Biochemist: The target is a PIN domain nuclease from unclassified Syntrophobacterales, possibly one domain of a larger protein.

Its sequence is: MIAVDTNILVRYAVKDDRRQTLLATNFLASHQCYVLKTVLLELIWVLSSPLGYQLGRAMVVGRVRHILGLPTVAMEEALQAAQALDWYLGLVQSCRLNQILTNDSGY

The starting nanobody, numbered sequentially along its chain, is: QVQLVESGGGLAQAGGSLRLSCAASGRTDGILAMAWFRQPPGKEREFVAAGLSASGITYYADSVKGRFTISRDNAKNTVYLQMNSLKPEDTAVYYCAAIRYDSLGDGYEFDYWGQGTQVTVSS

Folding the sequences together gives this model.
Amino acid sequence: MIAVDTNILVRYAVKDDRRQTLLATNFLASHQCYVLKTVLLELIWVLSSPLGYQLGRAMVVGRVRHILGLPTVAMEEALQAAQALDWYLGLVQSCRLNQILTNDSGY
Amino acid sequence: QVQLVESGGGLAQAGGSLRLSCAASGRTDGILAMAWFRQPPGKEREFVAAGLSASGITYYADSVKGRFTISRDNAKNTVYLQMNSLKPEDTAVYYCAAIRYDSLGDGYEFDYWGQGTQVTVSS
């Protein structure tokens, strides 16, 4: 299982360069990939930021959920990550994005 | 609280080089990205460069690509901007900025800003 870096996920999610998209797609199809919480937060920032791709929240969550649903991709603390994405969409009031980096032991 | 302190600004001639530093202190363990912005005289503040903490991915404004390099020393919580082939158009107050992961989703791009350091490039 390989910890995947943010750049591979960005290339897969955005598909703005044909060669890099093909490399990222093949990488995600060929390896058992692990997404760390810090990488998830960096991906969300790159997709949403005016310095990045300026995608709206629904588009960001859609692209992230697609990646996390790939059969070769596992997410660090997947249930917490899913709840954080629901919060980001405004569906729930708990488990903000920043909570996925902290132990929930006394927050 | 994150405090950011810039240094390294000054006077340079066109074609010269300067290196800016930005030291972060306080709650630095949660910094997602650090960046440089600049405000030229009489103009709006504009993006220069940014670096992500975990991945090390960097972003540059088109006007500085190939001339400026952002780098980071994680042990010192310090980000650098190496500015080569300086032009008079690079004259500006340069600001260091940071965003923490706990501000993501709250509508803020960068929460923390330094005081700025003046860079002046003469012909």
């Amino acid at each position: 299982m390989i910890a995947v870096d943010t750049n591979i996920l960005v290339r897969y999610a955005v598909k703005d360069d044909r060669r890099q998209t093909l490399l990222a797609t093949n990488f995600l199809a060929s390896h058992q990939c692990y997404v760390l919480k810090t990488v998830l937060l960096e991906l969300i920032w790159v997709l949403s930021s005016p310095l990045g791709y300026q995608l709206g929240r629904a588009m960001v969550v859609g692209r992230v959920r697609h990646i996390l649903g790939l059969p070769t991709v596992a997410m660090e603390e997947a249930l917490q990550a899913a709840q954080a994405l629901d919060w980001y969409l405004g569906l729930v009031q708990s488990c903000r994005l920043n909570q996925i980096l902290t132990n929930d032991s006394g927050y | 609280q994150v405090q950011l302190v810039e240094s390294g600004g000054g006077l340079a001639q066109a074609g010269g080089s300067l290196r800016l530093s930005c030291a972060a202190s306080g709650r630095t363990d949660g910094i997602l990205a650090m960046a440089w912005f600049r405000q030229p005289p009489g103009k709006e503040r504009e993006f220069v460069a940014a670096g992500l903490s975990a991945s090390g991915i960097t972003y540059y404004a088109d006007s500085v690509k190939g001339r400026f390099t952002i780098s980071r020393d994680n042990a010192k919580n310090t980000v650098y901007l190496q500015m080569n082939s300086l032009k008079p158009e690079d004259t500006a107050v340069y600001y260091c900025a940071a965003i923490r992961y706990d501000s993501l989703g709250d509508g803020y791009e960068f929460d923390y800003w330094g005081q700025g350091t003046q860079v002046t490039v003469s012909s």

Where is the site?

Structural biologist: It is largely helical. The target's L41, W45 and V46 offer nonpolar surface beside the acidic E42, with L51 on a loop and another patch around L97 and N98. All structures and binding effects here are computed, so they may be mistaken.

Biochemist: The first step makes S55→K and I57→Y in the binder's CDR2. S55 hydrogen-bonds to the target's E42, and I57 rests against its T6 and N7. What happens?

Structural biologist: The variant is a far poorer predicted binder, with no reliable placement on the target. Lysine might seem to suit a glutamate, but it may be too long to replace serine's close hydrogen bond, or tyrosine may crowd its neighbors. The start remains the current lead.

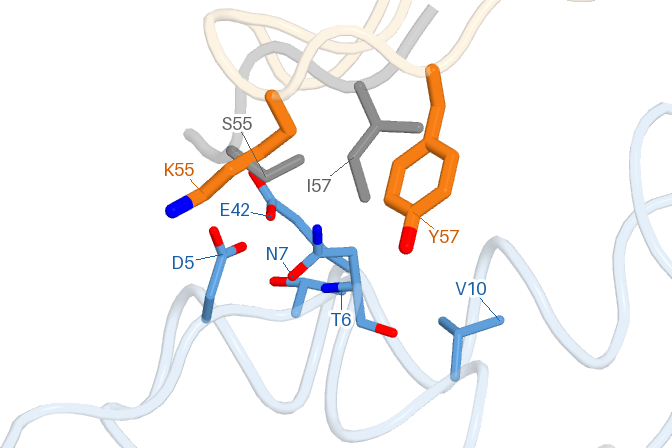
Binder S55→K and I57→Y near target T6, N7 and E42, with old side chains gray, new ones orange and target residues blue. The close-ups each come from a single predicted structure, whose polar contacts are dashed; a bond that most other predictions lack is treated as absent in the text.

Biochemist: What about L52→G and A54→S in CDR2, with L104→K in CDR3? L52 touches the target's E42 and W45, A54 bonds to E42 through the backbone, and L104 nestles among L41, I44, W45 and L97.

Structural biologist: Predicted affinity is much lower, and the binding mode becomes uncertain. Stripping one leucine and putting a charge in the other's greasy pocket could each be costly. None is kept.

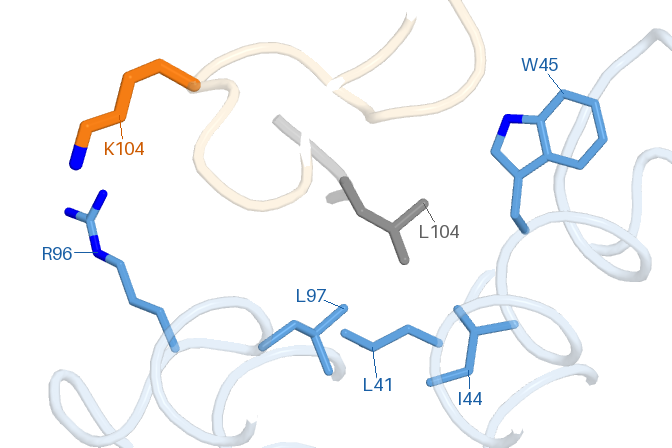
Binder L104→K, overlaid on the earlier pose, with target L41, I44, W45 and L97.

Biochemist: Next come Y59→F in CDR2 and D102→E in CDR3. The old residues contact the target's V46 and N98, respectively.

Structural biologist: This pair outperforms the start in silico and becomes the current lead. F59 touches the target's W45 as well as V46, while E102 adds a backbone hydrogen bond to N98. Losing the hydroxyl may suit that nonpolar surface, though either substitution could be responsible.

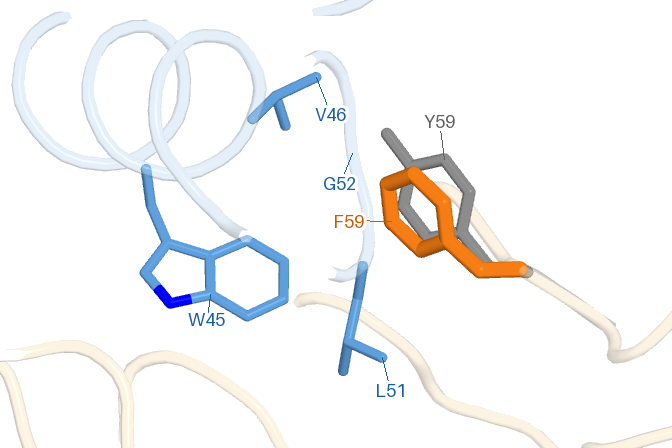
Binder Y59→F with target W45, V46, L51 and G52.

Biochemist: And G105→P alone? That CDR3 glycine makes a backbone hydrogen bond to the target's R57.

Structural biologist: It ranks worse and is dropped. Proline retains the bond and reaches the target's L97, but binder L104 loses L97, and binder Y101 trades the target's L101 for T102. The rigid ring probably shifts the loop.

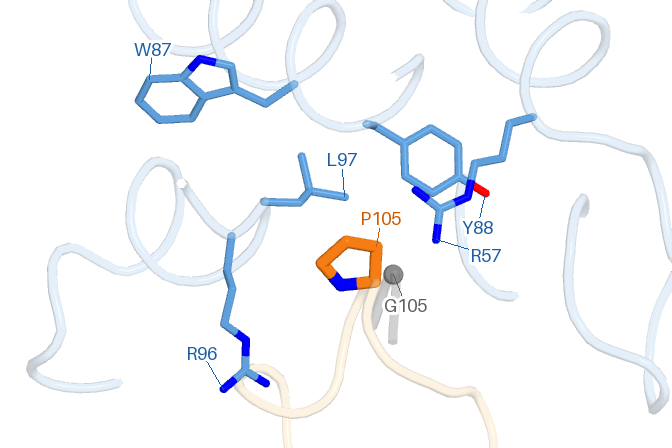
Binder G105→P near target R57, R96 and L97.

Biochemist: Another CDR3 step combines Y101→R, S103→D and G105→L. Y101 lies against the target's L41 and L101, S103 grazes N98, and G105 bonds to R57.

Structural biologist: Together they are expected to reduce affinity, so the current lead stands. R101 keeps only the target's L41, D103 has no lasting partner, and L105 exchanges the R57 bond for contact with Y88. Binder D106 also loses its salt bridge to the target's R96, suggesting a disturbance along the loop.

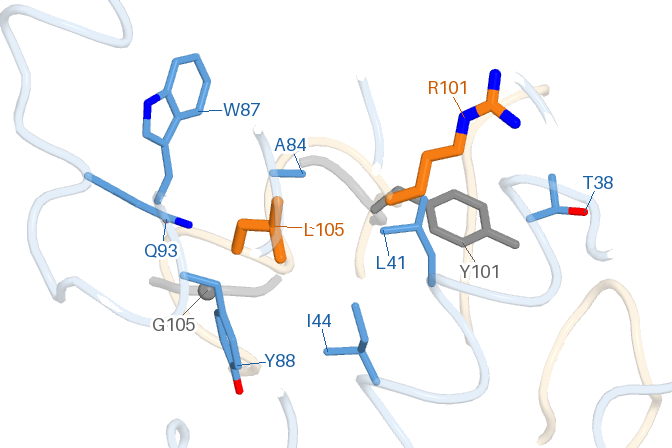
Binder Y101→R and G105→L near target L41, W87 and Y88.

Biochemist: How does F110→L fare? This CDR3 phenylalanine leans on the target's L51.

Structural biologist: It underperforms badly in silico, yields no trustworthy complex and is discarded. One contact hardly explains so large an effect. The ring may also support CDR3's own shape in a way the smaller leucine cannot.

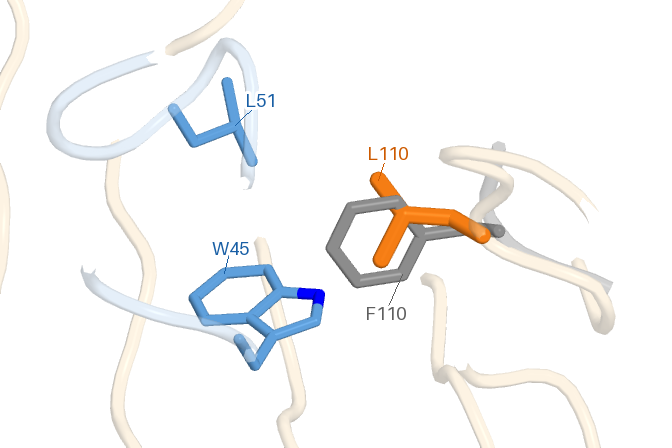
Binder F110→L with target W45 and L51.

Biochemist: Then there are Y101→F and Y108→L, also in CDR3. Y101 meets the target's L41 and L101, while Y108 covers S48, S49 and P50.

Structural biologist: Predicted affinity is lower, and both tyrosines stay. F101 retains only the target's L41, and L108 only S48. A broad ring plausibly covers that stretch better than leucine, but the two effects aren't separated.

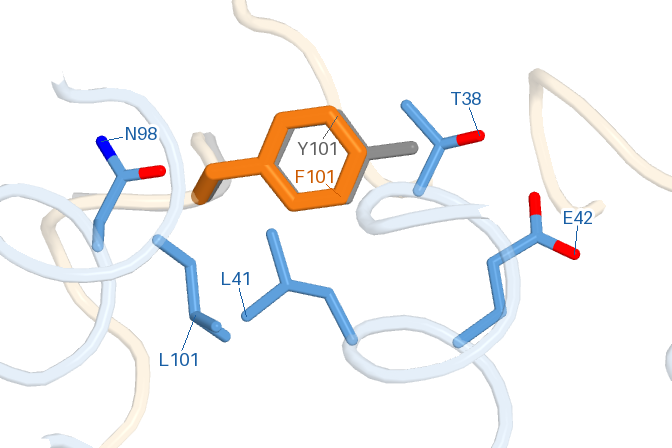
Binder Y101→F with target T38, L41 and L101.

Biochemist: Suppose the binder takes A54→V, L104→I and G105→L. A54 and G105 make backbone bonds to the target's E42 and R57, and L104 touches L41, I44, W45 and L97.

Structural biologist: It ranks about level with the current lead, which is retained. V54 preserves the E42 contacts, I104 holds just the target's L41 and W45, and L105 meets Y88 and L97 without the R57 bond. Gains and losses may cancel.

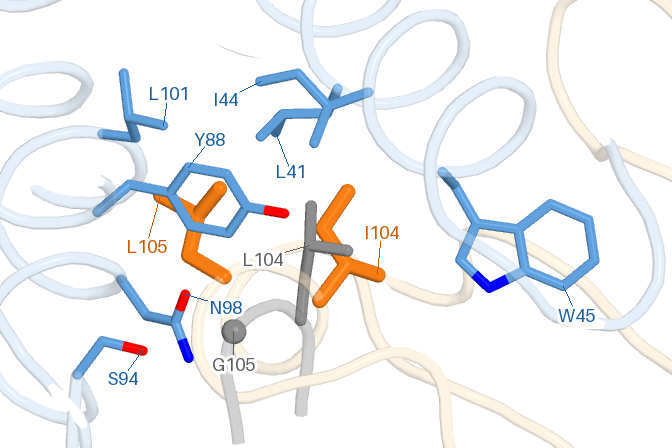
Binder L104→I and G105→L near target L41, W45 and Y88.

Biochemist: What of L32→V in CDR1 and I57→V in CDR2? L32 sits against the target's W45, and I57 against T6 and N7.

Structural biologist: That makes a poorer predicted binder, and neither is adopted. V32 adds the target's E42, but V57 loses T6, and binder L104 slips away from I44 and L97. Shorter side chains may let the nanobody settle differently.

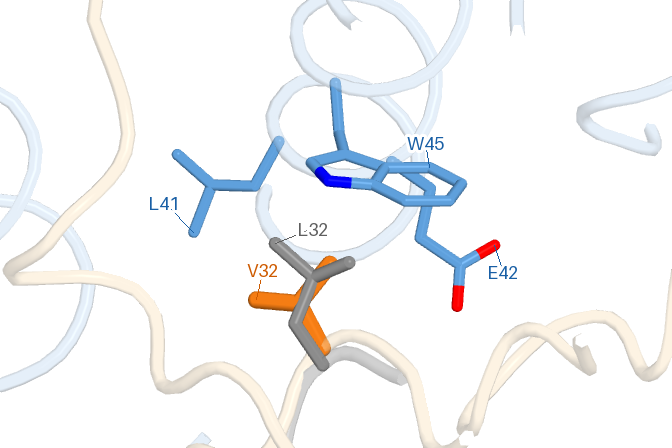
Binder L32→V with target L41, E42 and W45.

Biochemist: The next step pairs A54→L with D106→Y. A54 touches and bonds to the target's E42, and D106, in CDR3, forms the salt bridge with R96.

Structural biologist: These are expected to enhance affinity, and both enter the current lead. L54 keeps the backbone bond while extending to the target's T38 and V39. Y106 replaces the salt bridge with a hydrogen bond to R96 and lies against W87. Each seems to bury more surface while preserving a polar link, though their shares are unknown.

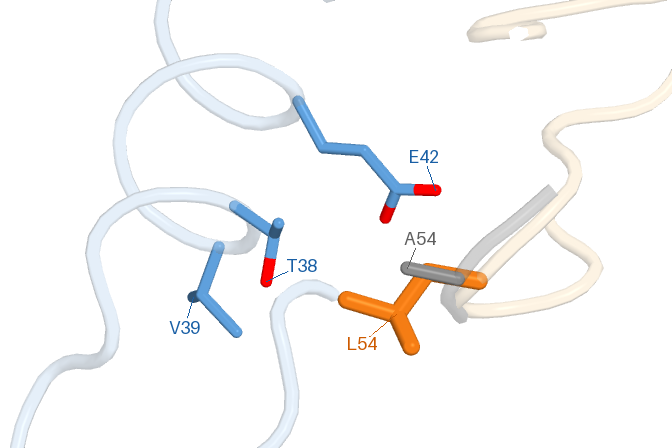
Binder A54→L with target T38, V39 and E42.

Biochemist: What does L104→I do by itself? The leucine still contacts the target's L41, I44, W45 and L97.

Structural biologist: It ranks better and is carried forward. I104 touches only the target's L41 and L97, while binder L32 gains E42, so the contacts don't readily explain the result. Isoleucine's branching near the backbone may favor the bound loop shape. Its earlier appearance, with other substitutions on another background, couldn't reveal its own effect.

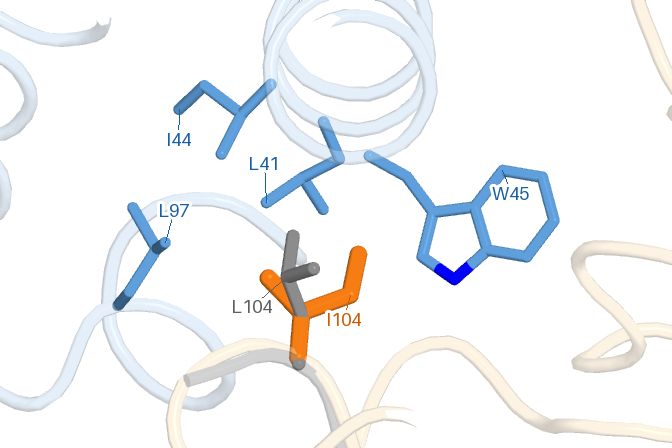
Binder L104→I with target L41, I44, W45 and L97.

Biochemist: Now take L52→M, L54→S and G105→K. L52 touches the target's E42 and W45, L54 spans T38, V39 and E42, and G105 bonds to R57.

Structural biologist: Predicted affinity is far lower, so all three are dropped. M52 adds the target's V46, but S54 merely brushes E42, and K105 meets C95 and loses the R57 bond. Lost coverage at 54 and a positive charge near the target's arginines are both plausible causes.

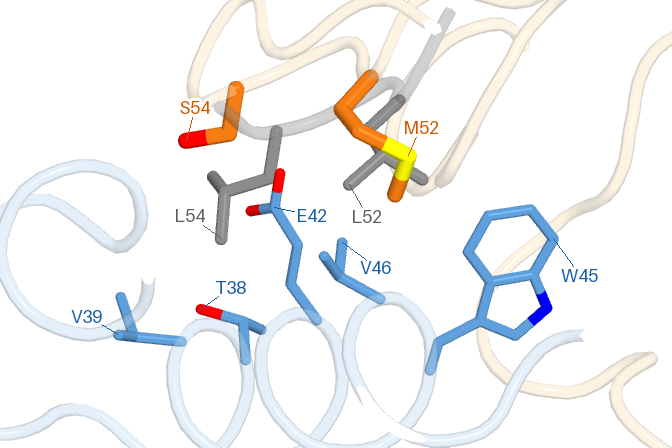
Binder L52→M and L54→S with target T38, V39, E42, W45 and V46.

Biochemist: And L52→D, G105→D and Y106→N? L52 and G105 have those same partners, while Y106 engages the target's W87 and R96.

Structural biologist: The variant ranks much worse, and its position on the target is unresolved. Aspartate at 52 would put like charge beside the target's E42, and asparagine would cover less of W87. Those are only inferences, and the current lead is unchanged.

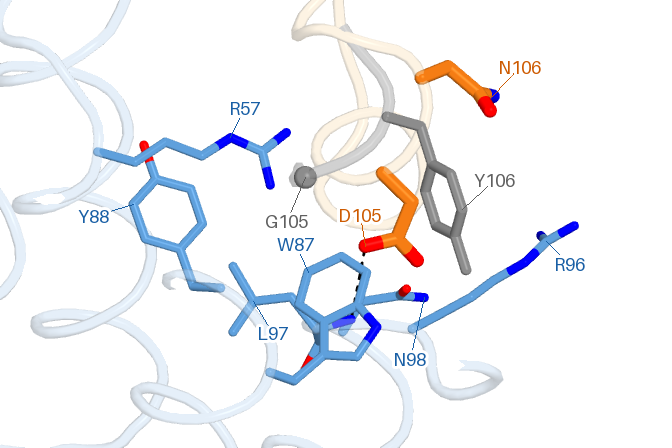
Binder G105→D and Y106→N near target R57, W87 and R96.

Biochemist: Consider Y108→F. The binder's tyrosine covers the target's S48, S49 and P50 and hydrogen-bonds to S48.

Structural biologist: Predicted affinity is essentially unchanged, and tyrosine stays. Phenylalanine loses the bond but covers the same residues, suggesting that the ring matters more than the hydroxyl.

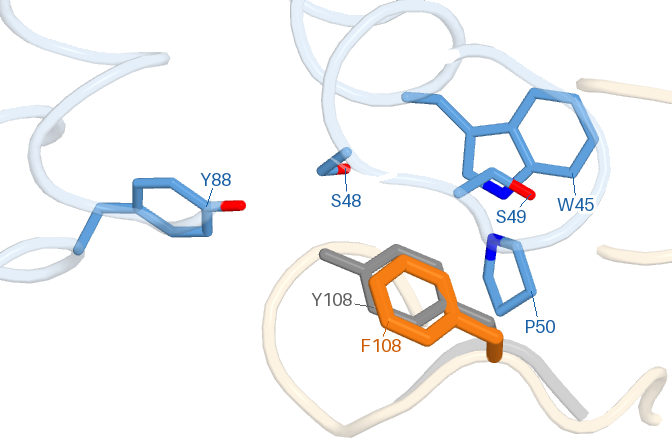
Binder Y108→F with target S48, S49 and P50.

Biochemist: What about D29→S in CDR1, S53→M in CDR2 and R100→L in CDR3? D29 and R100 only skim the target's Y107, and S53 skims E42.

Structural biologist: The result is a better predicted binder and becomes the current lead. S29 and L100 have no persistent target partner, and M53 still only skims E42, so direct contacts offer no explanation. Removing peripheral charges or steadying the loops might contribute.

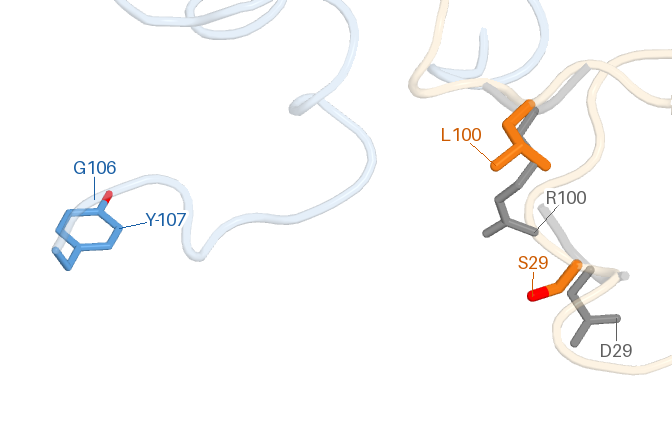
Binder D29→S and R100→L near target G106 and Y107.

Biochemist: Then Y101→K comes with G105→I. Binder Y101 contacts the target's T38, L41 and L101, and G105 bonds to R57.

Structural biologist: The pair underperforms in silico and is not kept. K101 touches the target's L41 and T102, while I105 preserves the R57 bond and adds Y88 and S94. However, binder I104 loses L97, and binder Y106 loses both W87 and R96. The new contacts seem to come at their neighbors' expense.

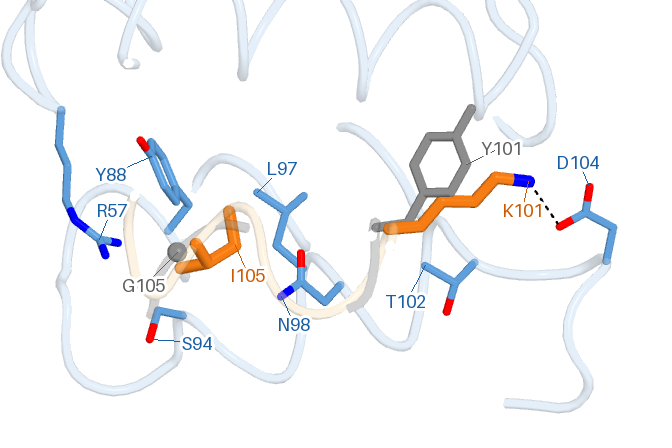
Binder Y101→K and G105→I near target R57, Y88, S94 and T102.

Biochemist: Which design comes out best overall?

Structural biologist: The current lead, carrying D29→S, S53→M, A54→L, Y59→F, R100→L, D102→E, L104→I and D106→Y. It ranks far better than the start, and its interface is modelled with confidence.

Its sequence is: QVQLVESGGGLAQAGGSLRLSCAASGRTSGILAMAWFRQPPGKEREFVAAGLMLSGITFYADSVKGRFTISRDNAKNTVYLQMNSLKPEDTAVYYCAAILYESIGYGYEFDYWGQGTQVTVSS

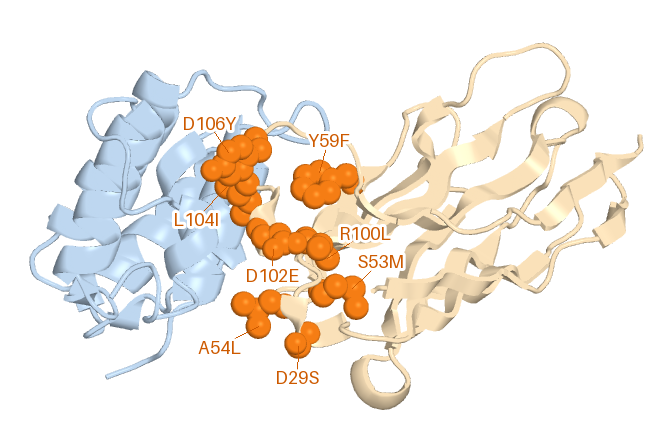
The final complex, with the target pale blue, the binder pale orange and side chains that differ from the start as orange spheres.

Biochemist: So what does this target want from a binder?

Structural biologist: The predictions favor nonpolar coverage around the target's L41, W45 and L51, supplied by binder L32, L52, F59, I104, F110 and framework F47. Around the target's E42, they favor leucine at binder position 54, reaching T38 and V39, alongside a hydrogen-bonding serine at 55, with isoleucine at 57 against T6 and N7.

In CDR3, they favor tyrosine at 101 against the target's L41 and L101, tyrosine at 106 against W87 and R96, and an aromatic ring at 108 over S48 to P50. Binder E102 and G105 add backbone bonds to the target's N98 and R57. No variant replacing that glycine ranks better, although one with leucine holds level.

They argue against shrinking binder F110, putting proline at 105, or introducing charge at 52, 55, 101, 104 or 105. Only the first two warnings, and the preference for isoleucine at 104, are backed by single substitutions that shift the ranking. The other preferences are more tentative.